Q: The target is a helicase from Venatoribacter cucullus.

Target sequence: MKFPLLLWALSLLMKKAARNNPDFRKQLEGKDFAFQLQTADGGIVRQFVVANNSIRSKRKAHSNPAFTISFKNADTGLRILTSKDKNAFMRAIQEKDIAISGDLSLVMWFQSVSKYLKPSKKK

Starting nanobody, numbered sequentially like the target: QVQLVESGGGLVQPGGSLRLSCAASGFFSSIDVAYWVRQAPGKGPEWLSHMKFRTGETKYTDSVKGRFTISRDNAKNTLYLQMNSLKPDDTAVYYCVAYILLGGGQFYWGQGTQVTVSS

Backbone model:
Amino acid sequence: MKFPLLLWALSLLMKKAARNNPDFRKQLEGKDFAFQLQTADGGIVRQFVVANNSIRSKRKAHSNPAFTISFKNADTGLRILTSKDKNAFMRAIQEKDIAISGDLSLVMWFQSVSKYLKPSKKK
Amino acid sequence: QVQLVESGGGLVQPGGSLRLSCAASGFFSSIDVAYWVRQAPGKGPEWLSHMKFRTGETKYTDSVKGRFTISRDNAKNTLYLQMNSLKPDDTAVYYCVAYILLGGGQFYWGQGTQVTVSS
């Protein structure tokens, strides 16, 4: 899977959870901010806007993101965002595989909501 | 060069108290926002609190409001987290984090200190 495709899929999972998951909708209450996920070289970037209990996303840098997570490269981004290891995020920070700018509380919010962002099982 | 060193962790009984310290050598006055973050075993990292250094404004996550207090001592270049009414669920590695806007914004992380709340 390529990293731009993963970021696009993440946007769809967030939009689906915003429509269909009451626990995730509670996490969106009162939120009005943008964030972006990117590679450090700027070759891959996607913005996410959280507003009005909904998610919008574009493959474009945002003019004023509340936070940015920059992955060392695309393979690192794939590995970290798909990892089931609860320690992966802190290890990535310590090993400098990611760099963060902006509001750390919102970065941690983003990490905390990942549990709601699972592909649906067919039934 | 900014260096953050946490201390004050340890074993404590439920209901007890600990105060964590974070010594920030070199650039304490340059910090724009200071944070406490923890990571419990088997869980992802959790933001607990921050303080904006310019205004003194503080915020806390709901699970620690009323029990934890972030503070600082500018004369000692030290950030604190006072933790009261500790519960087993507070068992984690606790990190202090400093955000410095100068030079485009950079986070500096301590190595963490272990807190264990157990009978």

A: All structures and binding effects here are computed, not measured.

Q: Is V97L/F107V enhancing, neutral or detrimental for affinity?

A: Strongly detrimental, by prediction. In the parent's CDR3, V97 and F107 both rest against target L104, and F107 also covers target I100, S101 and G102. The variant cannot be placed reliably, so its contacts are unknown and neither replacement can be blamed alone.

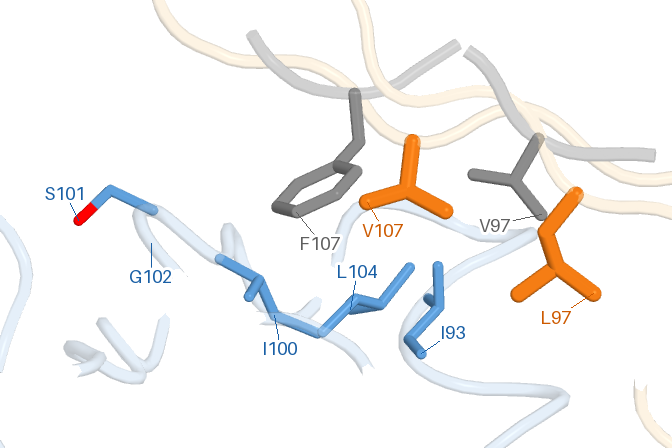
V97L/F107V near target I93, I100 and L104, with old side chains gray, new ones orange and target residues blue. In every panel, a dashed line is a polar contact in that particular model; the text goes by what most predictions agree on, which may be fewer bonds.

Q: Could Y99F weaken the interaction?

A: Yes, it is predicted to. Y99 in CDR3 grazes target G102, while phenylalanine, lacking the hydroxyl, keeps no lasting contact. So faint a contact hardly explains the loss.

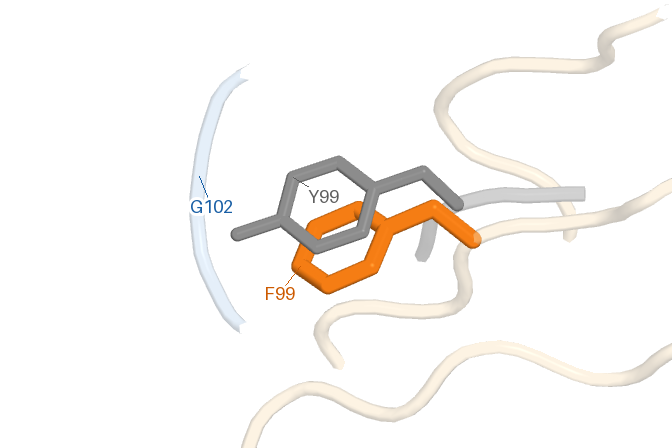
Y99F beside target G102.

Q: Where does V97I/Y99N land relative to the parent?

A: Below it in predicted affinity. Isoleucine still meets target L104, and asparagine gives up the light touch on target G102. Either replacement could be responsible.

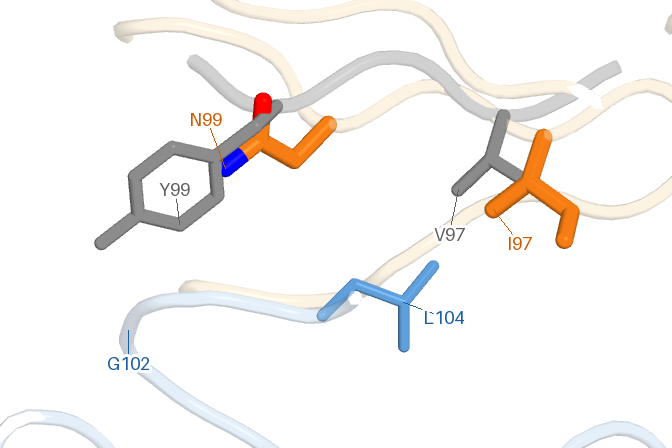
V97I/Y99N with target G102 and L104.

Q: Does V33D help, hurt or make no difference?

A: It hurts predicted binding. Neither side chain engages the target from this CDR1 position. A new charge might unsettle the binder's loops, but the contacts offer no explanation.

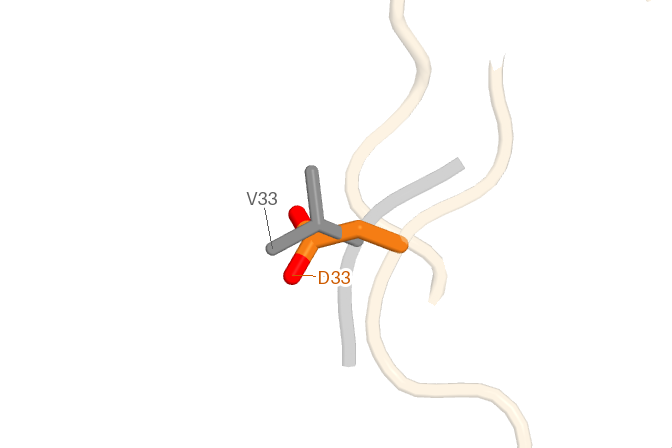
V33D, with no target residue close enough to draw.

Q: How would you classify Y99R/G103D?

A: Neutral in the predictions, so the starting design remains the parent. Arginine turns a glancing contact with target G102 into a hydrogen bond to its backbone, while binder position 103 stays off the interface. An extra bond need not bring a net gain.

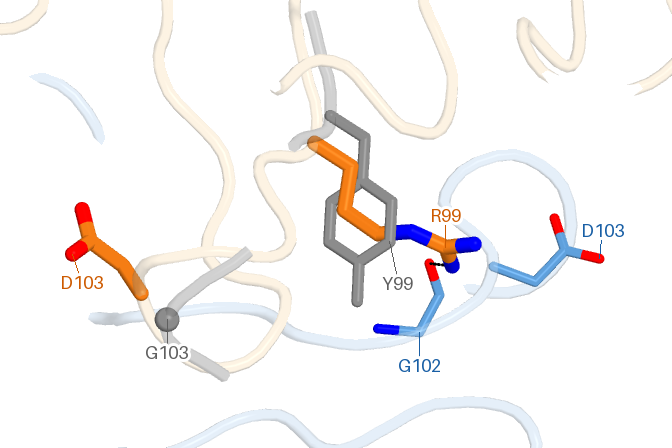
Y99R/G103D with target G102 and D103.

Q: Could G105N/F107L weaken binding?

A: Unlikely; it is predicted to strengthen it, and becomes the parent. Binder position 105, previously without a steady contact, now forms a backbone-to-backbone hydrogen bond with target G102. L107 covers less than phenylalanine did, but keeps target I100 and L104 and adds its own backbone pairing with that I100. CDR3 seems to line up along the edge of a target strand, though neither replacement can be credited separately.

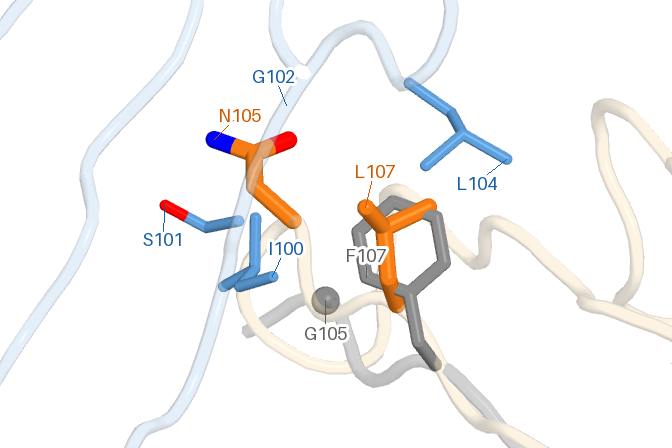
G105N/F107L with target I100, S101, G102 and L104.

Q: Where does G104Q land against this parent?

A: Above it in modelled affinity, and it is carried forward. The CDR3 glycine brushes target S101, whereas glutamine has no lasting contact. Elsewhere, binder V37 gains target M108, Y99 packs against and hydrogen-bonds to target S101, and N105 loses its pairing with target G102. The benefit may be indirect, from replacing a flexible glycine and reshaping the loop.

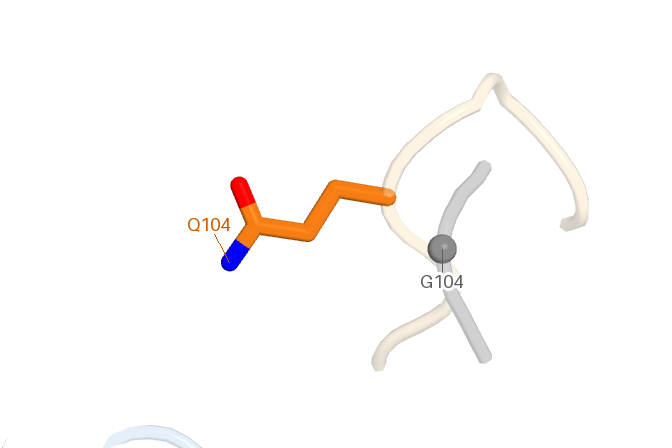
G104Q, with no target residue near enough to show.

Q: How do you rate L101S/L102R?

A: It is expected to hurt binding. Neither CDR3 position holds the target before or after, yet binder V37 loses target M108 and Y99 loses target S101. Exchanging two leucines for polar residues may shift the loop.

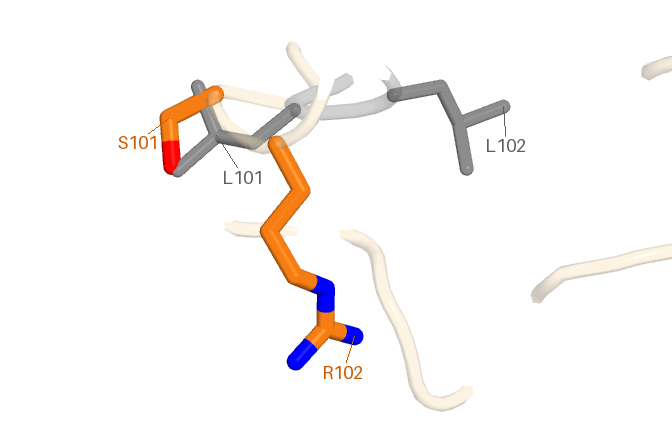
L101S/L102R, with no target residue in drawing range.

Q: Is L107H enhancing, neutral or detrimental?

A: Detrimental to computed affinity. Histidine keeps leucine's partners, adds target S101 and G102, and hydrogen-bonds to the backbone of target I100 and G102. However, leucine's backbone pairing is gone, and binder Y99 and N105 lose their bonds to target S101. A polar ring may suit this hydrophobic spot less well.

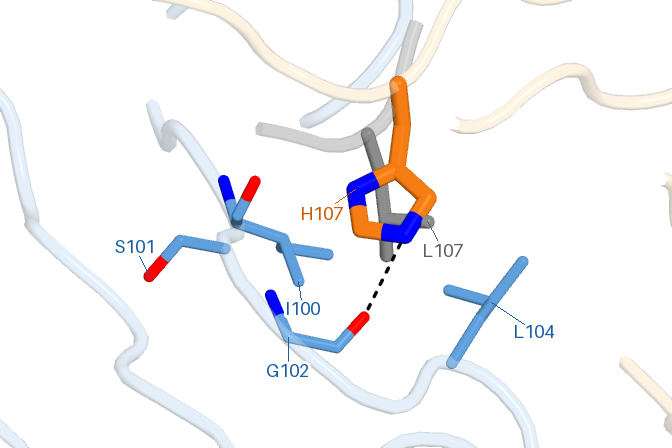
L107H with target I100, S101, G102 and L104.

Q: Could F53L weaken the interaction?

A: Yes, weaker binding is predicted. This CDR2 position has no steady target contact with either residue, but binder Y99 and N105 again lose their bonds to target S101. The phenylalanine may support the binding loops from within the nanobody.

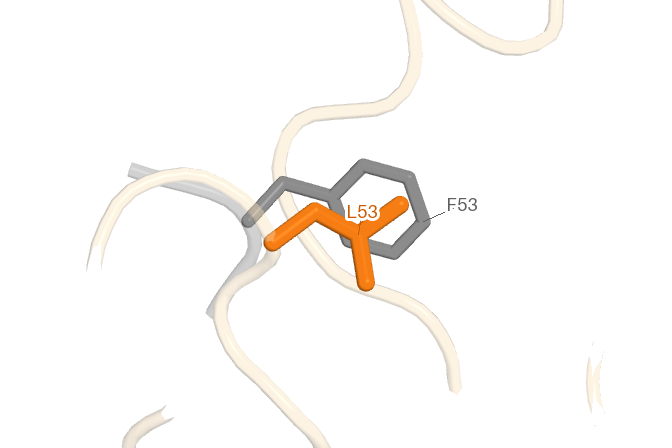
F53L, with no target residue close enough to draw.

Q: Where does Y99A land?

A: On par in predicted affinity, so the parent stays. Alanine gives up tyrosine's packing on target S101 and G102 and its hydrogen bond to that serine. Meanwhile, binder N105 switches its backbone bond from target S101 to G102, which may compensate.

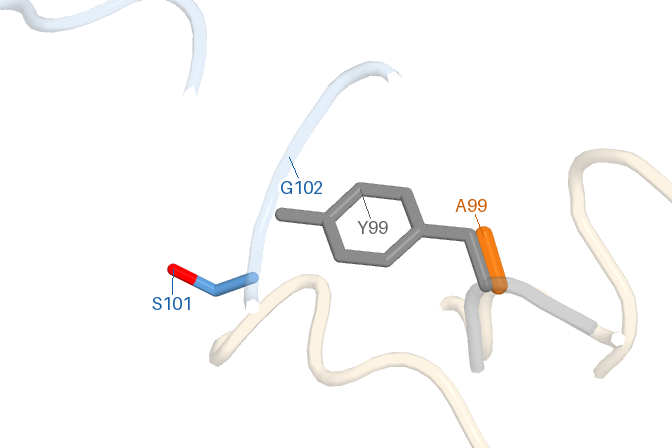
Y99A with target S101 and G102.

Q: Does Y35W/Y99P/Q106E help, hurt or neither?

A: It hurts predicted binding severely, leaving no dependable pose. In the parent, Y35 of CDR1 lies against target L104 and bonds to its backbone, Y99 engages target S101 and G102, and Q106 skims target A99 through S101. Tryptophan's bulk, proline's rigidity or glutamate's charge could each interfere.

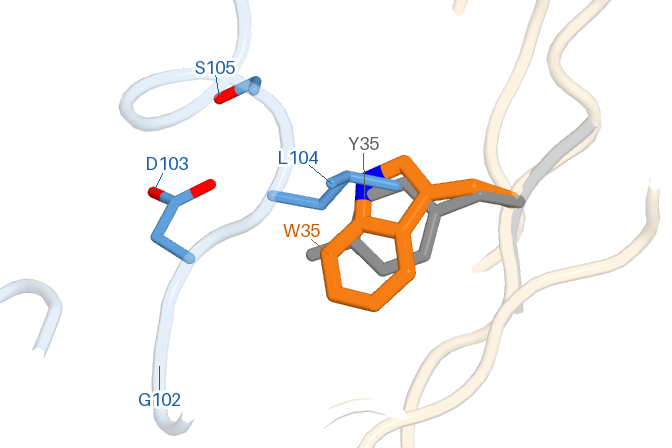
Y35W, laid onto the parent's pose, with target G102, D103, L104 and S105.

Q: How would you classify L102R alone?

A: As strongly detrimental to modelled binding. Neither leucine nor arginine holds the target here, but binder Y35 loses its bond to target L104, V37 its packing on target M108, and Y99 its bond to target S101. Both variants carrying this arginine fall behind, suggesting that the leucine helps organize CDR3. The contacts do not settle why the loss is milder alongside L101S.

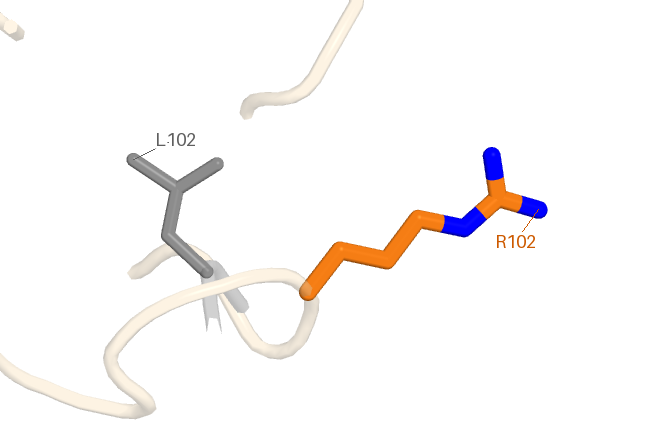
L102R, with no target residue near enough to show.

Q: Could Y99A/I100D/G103Y weaken binding?

A: Unlikely; stronger binding is predicted, and this becomes the parent. Tyrosine's contacts with target S101 and G102 disappear, and binder positions 100 and 103 remain off the interface. N105 again trades target S101 for backbone pairing with G102, while binder W109 loses target M108. Since Y99A alone is neutral, the gain probably involves I100D, G103Y or the combination, in a way the contacts do not reveal.

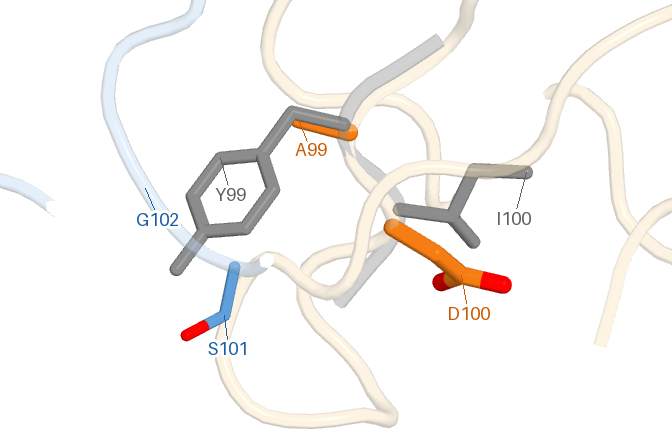
Y99A and I100D with target S101 and G102.

Q: Where does Y35F land relative to that parent?

A: Far below it in predicted affinity, with no reliable placement. Phenylalanine keeps the ring that meets target L104 but lacks the hydroxyl that bonds to its backbone. That single difference suggests the hydrogen bond is an important anchor.

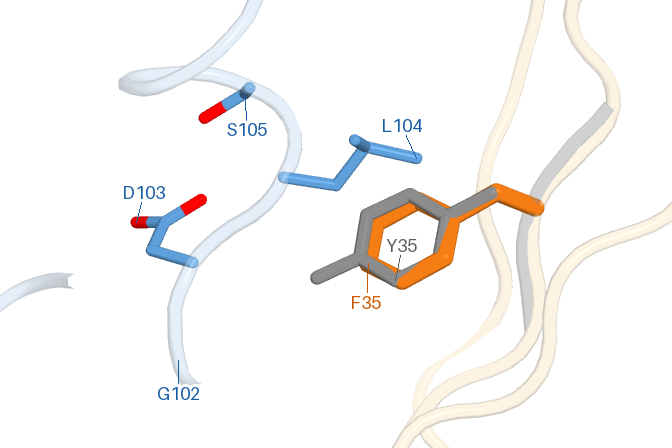
Y35F, laid onto the parent's pose, with target G102, D103, L104 and S105.

Q: How do you rate Y35R/N105D?

A: It hurts greatly by prediction, and no trustworthy complex emerges. The parent's Y35 and N105 bond to the target backbone at L104 and G102, respectively. Arginine probably cannot reproduce tyrosine's ring packing and hydroxyl placement, although aspartate's charge may also contribute.

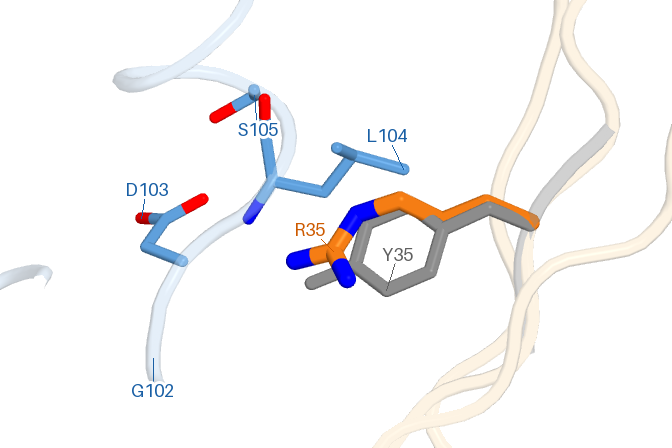
Y35R, laid onto the parent's pose, with target G102, D103, L104 and S105.

Q: Is L107V enhancing, neutral or detrimental?

A: Highly detrimental to computed binding, leaving the pose uncertain. Leucine packs against target I100 and L104 while pairing with the former's backbone. Valine is shorter and branches closer to the main chain, so it may not span that patch. This also fits the result for V97L/F107V.

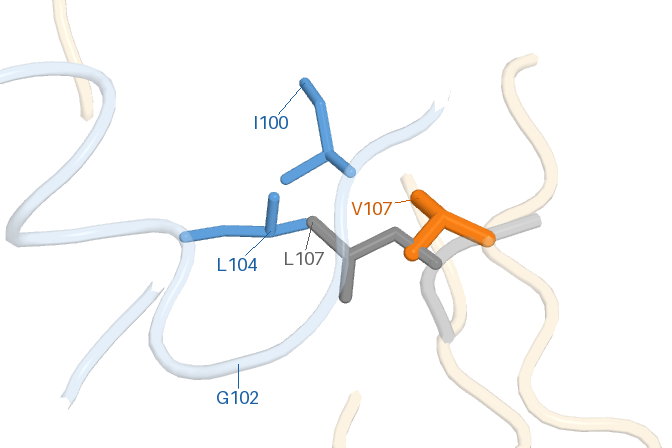
L107V with target I100, G102 and L104.

Q: Could N105S/L107Y weaken the interaction?

A: Yes, a large loss is predicted. Serine only brushes target S101, where asparagine paired with target G102. Tyrosine covers target I100, S101, G102 and L104 and bonds to the G102 backbone, but lacks leucine's backbone pairing. Binder Y35 also loses its bond to target L104. Broader coverage apparently cannot make up for those bonds, though the two replacements' effects are not separated.

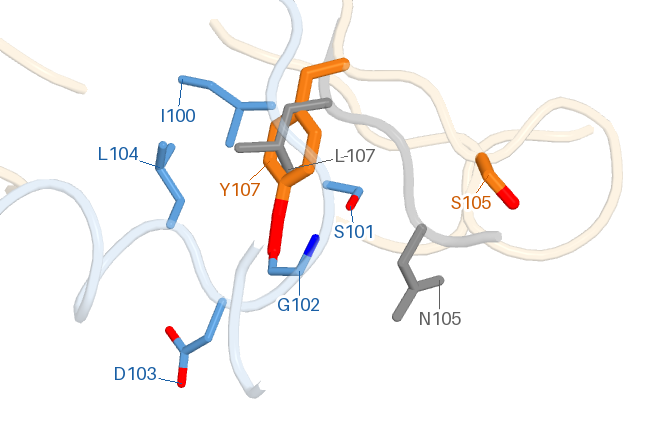
N105S/L107Y with target I100 through L104.

Q: Which design is best overall?

A: The one carrying Y99A/I100D/G103Y/G104Q/G105N/F107L, all in CDR3. It has a confidently modelled interface and is predicted to bind far better than the start.

Its sequence: QVQLVESGGGLVQPGGSLRLSCAASGFFSSIDVAYWVRQAPGKGPEWLSHMKFRTGETKYTDSVKGRFTISRDNAKNTLYLQMNSLKPDDTAVYYCVAADLLYQNQLYWGQGTQVTVSS

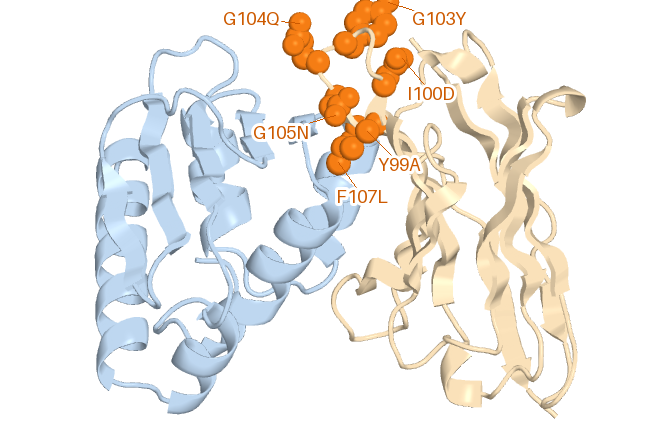
The final complex, with the target pale blue, the binder pale orange and side chains that differ from the start as orange spheres.

Q: What does this target want from a binder?

A: The predictions favor hydrophobic cover for its helical residues M90, I93, L104 and M108. The binder's framework supplies much of it through V37, P45, W47, Y95 and W109, joined by V97 in CDR3. Binder Q39, G42 and G110 add hydrogen bonds around target K86, N87 and Q94, although no variant tests these framework positions.

They also favor bonds to the target's backbone: tyrosine at binder position 35 for target L104, asparagine at 105 pairing through its main chain with target G102, and leucine at 107 pairing with target I100 while covering the hydrophobic patch. Position 99 can be as small as alanine.

They argue against removing the Y35 hydroxyl or putting valine or histidine at 107, and possibly tyrosine there too. Away from the interface, they favor keeping binder V33, F53, L102 and Q104, which appear to matter without steadily touching the target.